# Shaping a minibinder for the copper chaperone PCu(A)C

Let's begin with a methionine. It sits on a strand of our target, the copper chaperone PCu(A)C from Kordiimonas, offering a flexible, greasy side chain to pack against and a backbone to pair with.

Here is the target sequence: MKKLLLSTLILIANFYTPAASMHEGDDHVHGLEISQPWARQTGNRTVSAAIYMNVANKGAFLDQLIDVTSDAAERVQVHQSLEQDGIMRMHHVSALPIAPNENLAFEPGGYHIMLTRLASPLKEGDIFPVTLTFEKAGDVTVHVLVTGIAGLQE

And here is our starting minibinder, 94 residues long: QDLDLDDLVAFFIPLGLAVLDRDDDTLTARAVKKDYIVKITKDGDKLRVKVTDKDGKTVEKNVSLDDFKKDGDSFEFNLKNLNFPGFNFDFDLQ

Modelled complex:
């Protein structure tokens, strides 16, 4: 009746996602695009810092940000700041879903990557790596630009 | 665990404070949206908070660390306790 179709579908699916569709900034298989990662300078002290960015899921499937790492700090976590009825809250986000076609902004007052106990001060113009681990896409390493106090100038 | 000045820095940076200087008991920061200078001095469970606007107008207020709640990696603060007459911080809450 329909028993032989499984093998053919597997072959077709493998051919639909070859490297030939590999474009900078356009990936319909895993589709995670991170743009404009930045953090403000911290002066001459090793305090906490926050990283902001845009994360776009251009793929067909839900993914989740499940870990972040960097040698720039002792602790690296996704945090969310929230306000309700005059109460500010900040909490750790252990898994952050990013739906297909979602563009999720990490921005002041919302989601951010918190760096705690910096290894060295962040100076304007510095660039440092951060690795984001997605459940499906795996590891994505981005280079964060350290800005002046005003933030990203664009 | 007891709150320290580094916990306060981590809490307020995402709300639009940019660190200018940090000593053992003192934080100096800029509230980026309003261009205020905020100086926080910690003395035990007390914070002395001094806010200066771009015209040099200054207000100083004591804030108790008891107004902050910390539970692991979660923080909570009632913004009504941070009322400085004549100042509107316009924190990044949007």

Every structure and binding outcome we discuss is a computed estimate, and none has been measured.

That methionine is target M88. Binder strand 7 pairs with the backbone of target M88 and M90, while binder F11, in helix 1, rests against both. Binder strand 1 runs past target R45. We compare each mutant with the reference, the best design so far, and keep its mutations only if it becomes the new reference.

## D23N, D73L and L93G

Our first mutant, D23N with D73L and L93G, is predicted to impair binding. All three sit in loops. Removing the aspartates costs salt bridges to target R45 and R75, although L73 finds target H92. G93 has no side chain to lay against target E83 and M88. Any of these losses could matter.

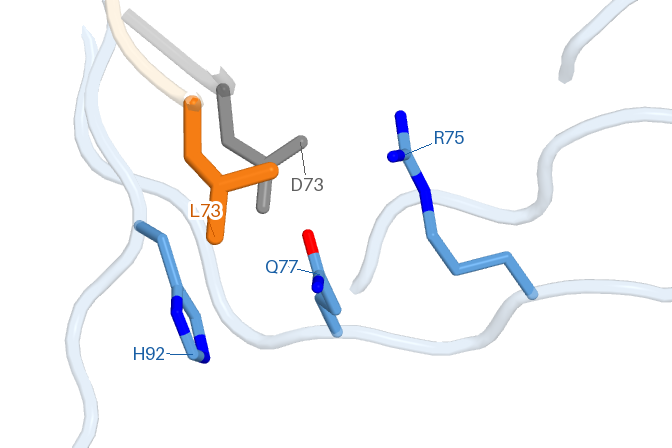
D73L beside target R75, Q77 and H92, with the old side chain gray, the new one orange and target residues blue. Here and below, any dashes link polar atoms that lie close in one sampled model; only those that persist from model to model count as bonds in the text.

## D23E and F75I

With D23E and F75I, computed binding holds level, and the reference stays. E23 keeps the charge but loses the salt bridge to target R45. On strand 7, I75 preserves the backbone hydrogen bond to target M90, so that pairing apparently needs no aromatic ring.

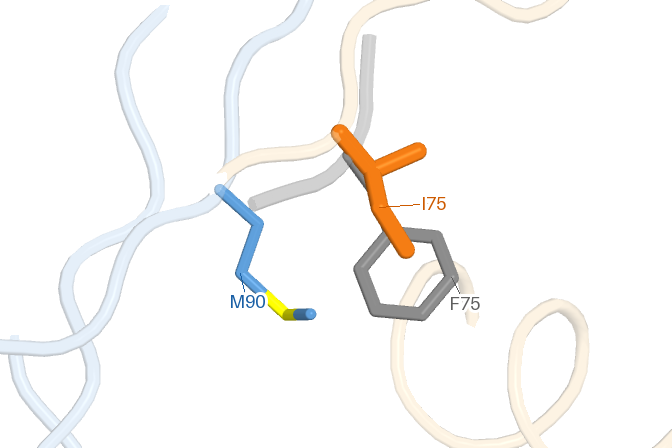
F75I next to target M90.

## E76V, D92P and Q94Y

The calculation disfavors E76V, D92P and Q94Y together. On strand 7, the short, neutral valine still touches target R89 but gives up the salt bridge, along with contact to target I87. In the binder's tail, P92 shifts from target P108 to G109, and Y94 finds no lasting partner.

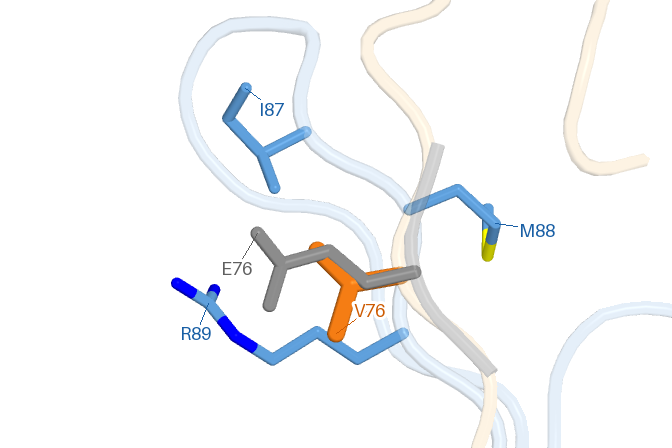
E76V with target I87, M88 and R89.

## S74P and E76L

Pairing S74P with E76L gives a predicted loss. Leucine, like valine, forfeits target I87 and the bridge to target R89. P74 loses target H91, and proline, lacking a backbone NH, generally suits strands poorly. We cannot separate the two effects.

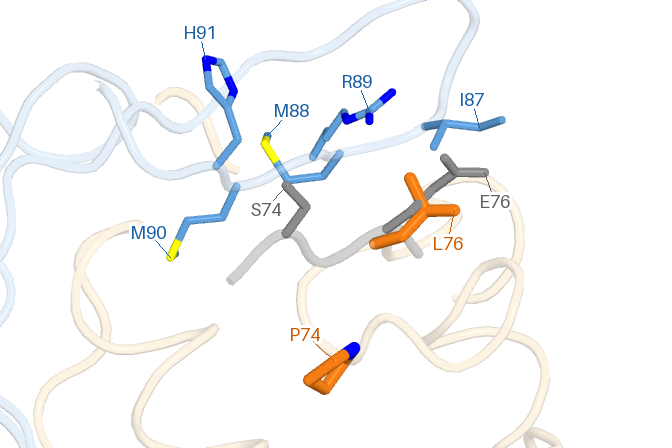
E76L and S74P along target I87 through H91.

## D6Y and D21F

Computed binding goes down with D6Y and D21F. In helix 1, Y6 reaches target V47, which binder V19 lets go. On strand 1, F21 trades a salt bridge with target R45 for packing against target N44. Binder D24 picks up a bridge to R45, but binder R22 also comes near that arginine, so repulsion may contribute.

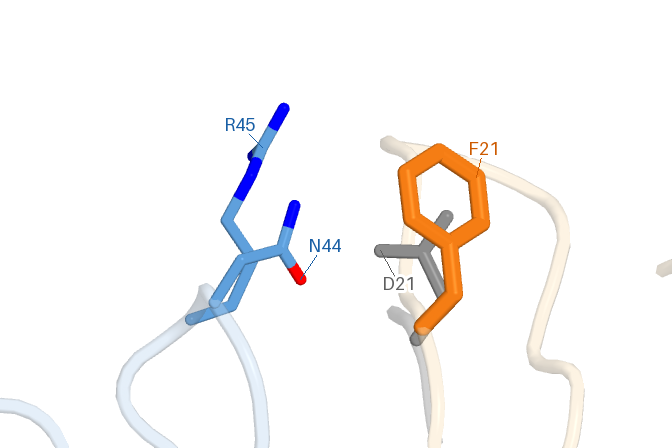
D21F near target N44 and R45.

## D23M, D73N and S74E

D23M, D73N and S74E bring a large predicted loss. The original residues bridge to target R45 and R75 and lean on target H91, respectively. The mutant cannot be placed reliably on the target, so we have no new contacts to explain the result.

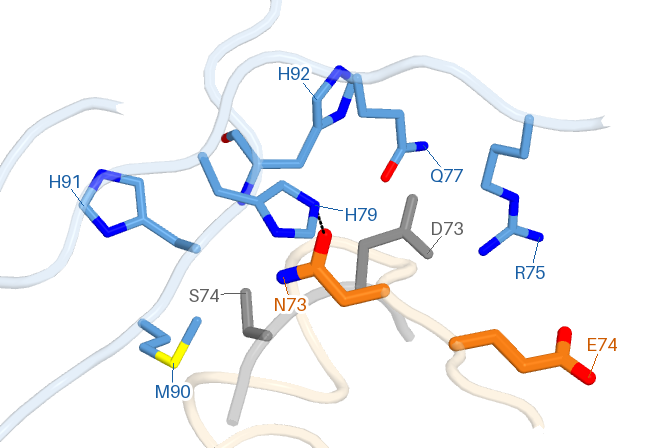
D73N and S74E with target R75, Q77, H91 and their neighbors.

## F11R, S74G and D92E

The mutant carrying F11R, S74G and D92E is disfavored by the calculation. R11 keeps target M90, loses target M88 and brings a positive charge near target R75, plausibly a poor exchange for a ring among methionines. G74 only grazes target H91. A new salt bridge from E92 to target R40 does not rescue the combination.

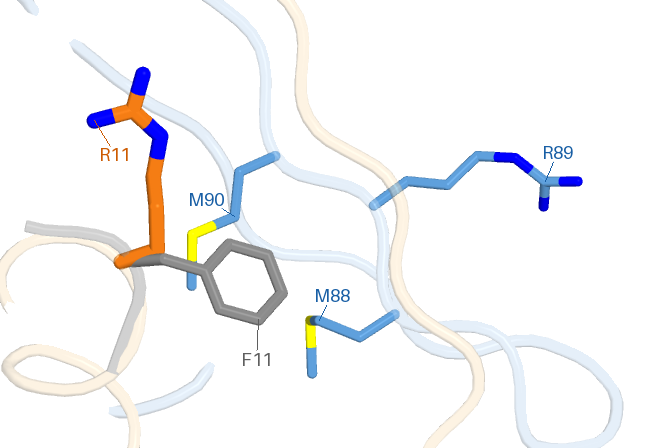
F11R against target M88, R89 and M90.

## V19L, V32K and L93K

Computed binding falls sharply with V19L, V32K and L93K. On strand 1, residue 19 moves from target V47 to T42. The loop residue K32 hydrogen-bonds to the backbone of target A150 but sits near the like charge of target R40. K93 abandons target E83 and M88, as glycine does. Repulsion and lost packing may both count.

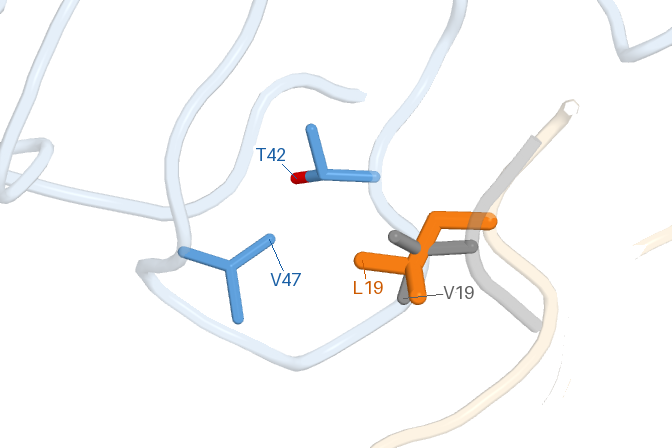
V19L with target T42 and V47.

## D21H

D21H alone is predicted to improve binding, and it becomes our reference. Histidine gives up the salt bridge to target R45, instead packing against target N44 and hydrogen-bonding to it. Its binder neighbors adjust: the R22 backbone switches its hydrogen bond to N44, and D24 bridges to R45. A polar ring may suit this asparagine better than phenylalanine does, though the accompanying D6Y clouds that comparison.

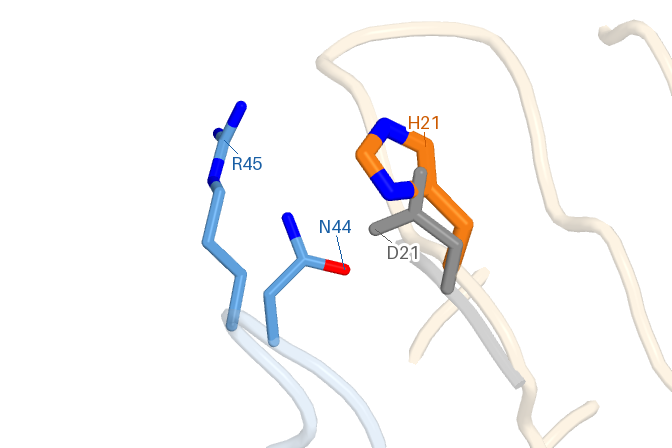
D21H beside target N44 and R45.

## R22Q

Adding R22Q leaves predicted binding essentially unchanged, so we keep the reference. Arginine lies against target R45, with a backbone hydrogen bond to target N44, whereas glutamine merely brushes target R45 and T46. Perhaps relief from neighboring positive charges offsets the lost contact.

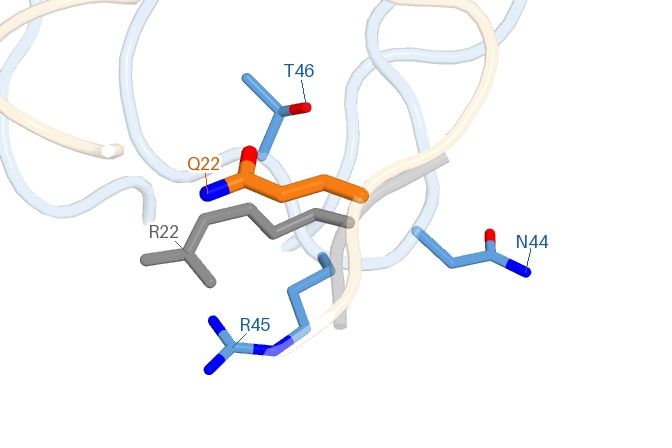
R22Q with target N44, R45 and T46.

## R22D and D73N

R22D with D73N comes out as a predicted loss. D22 makes hydrogen bonds to target R45 and T46, yet binder H21 loses its hold on target N44. N73 exchanges the salt bridge to target R75 and a hydrogen bond to target Q77 for backbone pairing with target H92. Notice that attractive new contacts need not add up to a better design.

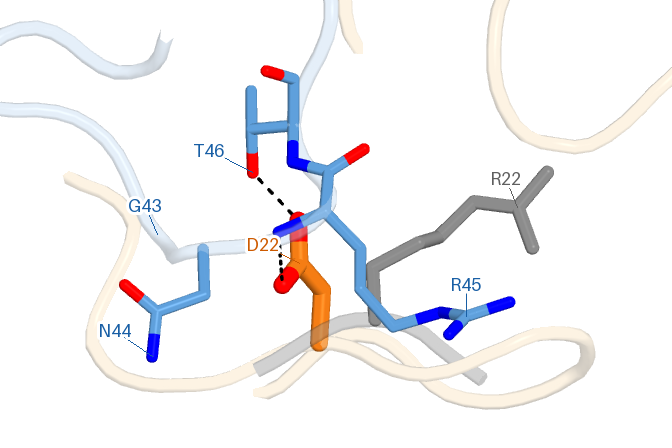
R22D alongside target G43 through T46.

## N78I

On its own, N78I is predicted to impair binding. The strand 7 asparagine rests on target I87, while isoleucine only skims target G86, and packing slips elsewhere, including binder L93 against target E83. A hydrophobic neighbor does not guarantee that a greasier side chain will fit.

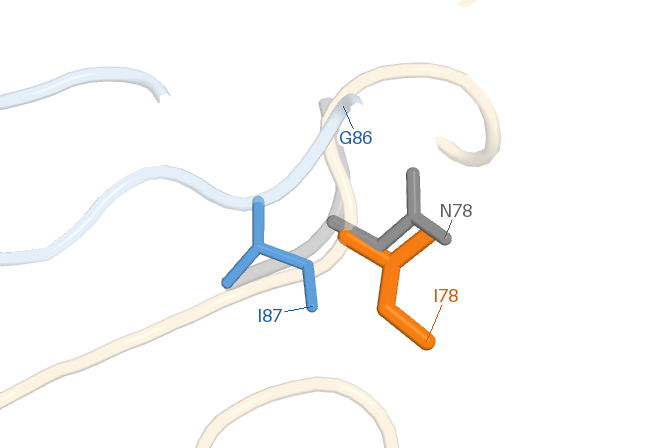
N78I near target G86 and I87.

## A18G, F75M and L79K

The calculation favors A18G, F75M and L79K, which join D21H in the reference. Just past strand 7, K79 retains leucine's contacts with target G86 and M88 and adds a salt bridge to target E83. Lysine suits such a spot, with a hydrocarbon stem for packing and a charged tip. M75 maintains the pairing with target M90, G18 loosens from target I149, and binder H21 loses its hydrogen bond to target N44. The new bridge is a tempting explanation, but no mutant isolates it.

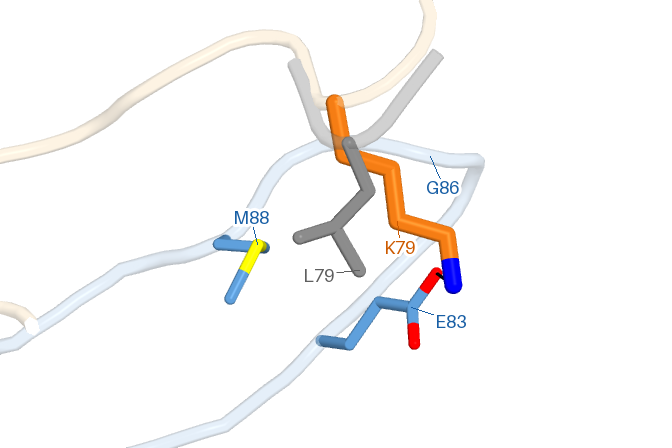
L79K with target E83, G86 and M88.

## R22Q and F77I

R22Q returns with F77I, for a predicted gain, and both enter the reference. Where arginine now only packs against target R45, Q22 also nestles against target T46 and hydrogen-bonds to it. On strand 7, I77 keeps the backbone bond to target M88, and binder L82 gains contact with that methionine. Since R22Q alone is neutral in the earlier background, the gain may come from F77I, the changed surroundings or the combination.

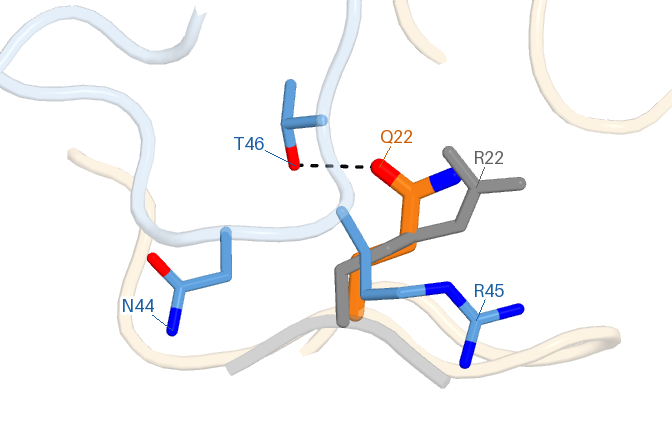
R22Q in this mutant, with target N44, R45 and T46.

## F11A, P14Q and E76W

F11A, P14Q and E76W are strongly disfavored by the calculation. Alanine cannot replace the ring's packing across target M88, R89 and M90. In the loop after helix 1, Q14 hydrogen-bonds to target S81 and H112, but loses proline's contacts with target A50 and M114 and its backbone bond to target G109. W76 lacks the bridge to R89. Lost hydrophobic packing probably contributes.

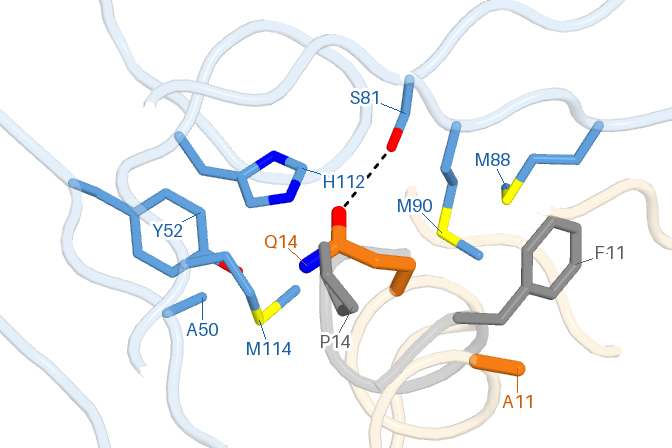
P14Q and F11A among target residues including A50, S81, M88, M90, H112 and M114.

## V19G and V32S

V19G plus V32S produces a large predicted loss. In the reference, V19 lies against target T42 and T46, and V32 against target R40 and A150. Both patches of packing disappear, and a hydrogen bond from S32 to R40 seems a poor substitute. Glycine may also loosen strand 1.

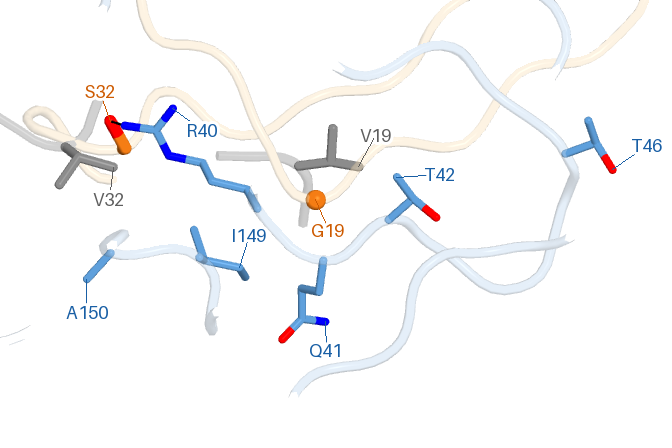
V19G and V32S with target R40, T42, T46, A150 and nearby residues.

## G18M, V19N and D24E

With G18M, V19N and D24E, computed binding drops steeply. M18 gains packing against target R40, Q41 and I149, but N19 leaves target T42 and T46 for G43 and V47. E24, although still acidic, loses the salt bridge to target R45. The whole segment may sit less well against the target loop.

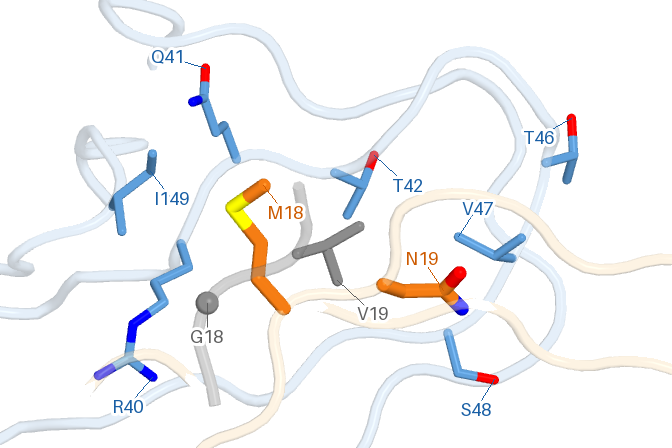
V19N and G18M with target residues including R40, Q41, T42, T46, V47 and I149.

## L15V

The single mutation L15V is predicted to impair binding. This loop leucine hardly reaches the target, and valine actually packs against target M88, so the local contact does not explain the result. The cost may be indirect: binder P14 loses target A50, binder V19 loses target T42, and binder Q22 loses its hydrogen bond to target T46.

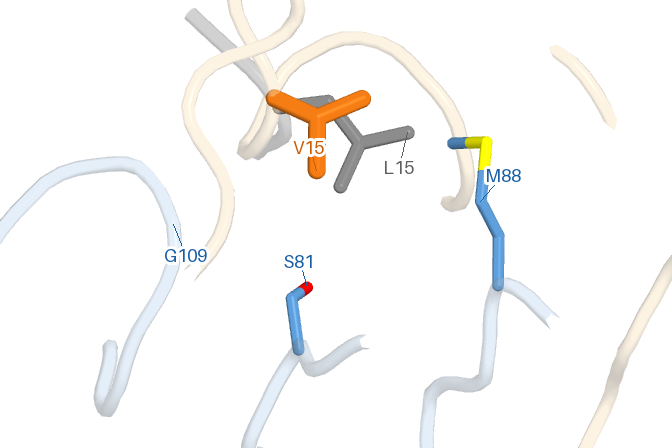
L15V near target S81, M88 and G109.

## A18G, D21H, R22Q, F75M, F77I and L79K together

Our best design carries these six mutations. The calculation favors it far above the start, and its interface is predicted with confidence.

Here is its sequence: QDLDLDDLVAFFIPLGLGVLHQDDDTLTARAVKKDYIVKITKDGDKLRVKVTDKDGKTVEKNVSLDDFKKDGDSMEINKKNLNFPGFNFDFDLQ

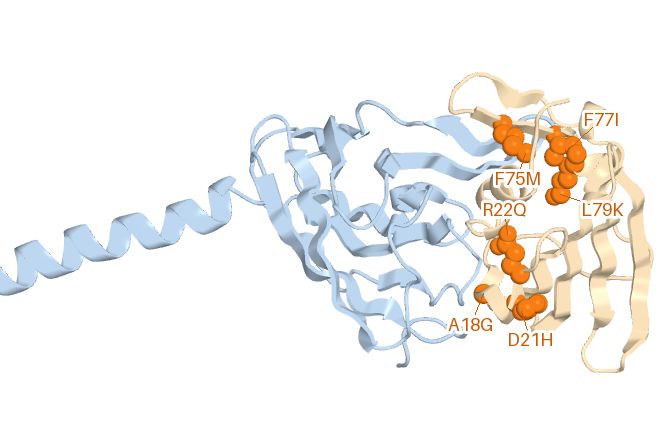
The final complex, with the target pale blue, the binder pale orange and side chains that differ from the start as orange spheres.

So what does this target want? The predictions favor a binder strand paired with the backbone of target G86, M88 and M90, through binder positions 79, 77 and 75. Neither 75 nor 77 needs a ring. Around that pairing, they favor hydrophobic cover: binder F11 and L93 at target M88, and binder P14 against target H112 and M114.

They also favor matched charges, with binder D73 facing target R75, binder E76 facing target R89, binder K79 facing target E83, and an acid such as binder D24 near target R45. Along that arginine's loop, the preferred binder has histidine at 21, glutamine at 22 and a compact valine at 19, with another valine at 32 against target R40.

The predictions argue against shrinking or charging the hydrophobic anchors, removing the acids at 73 and 76, or placing positive charges beside the target's arginines. Every mutant that replaces binder V19 shows a large predicted loss. These lessons come mostly from combined mutations, so hold them loosely. The cleanest warnings are N78I and L15V, each disfavored alone: there, the predictions favor keeping asparagine at 78 and leucine at 15.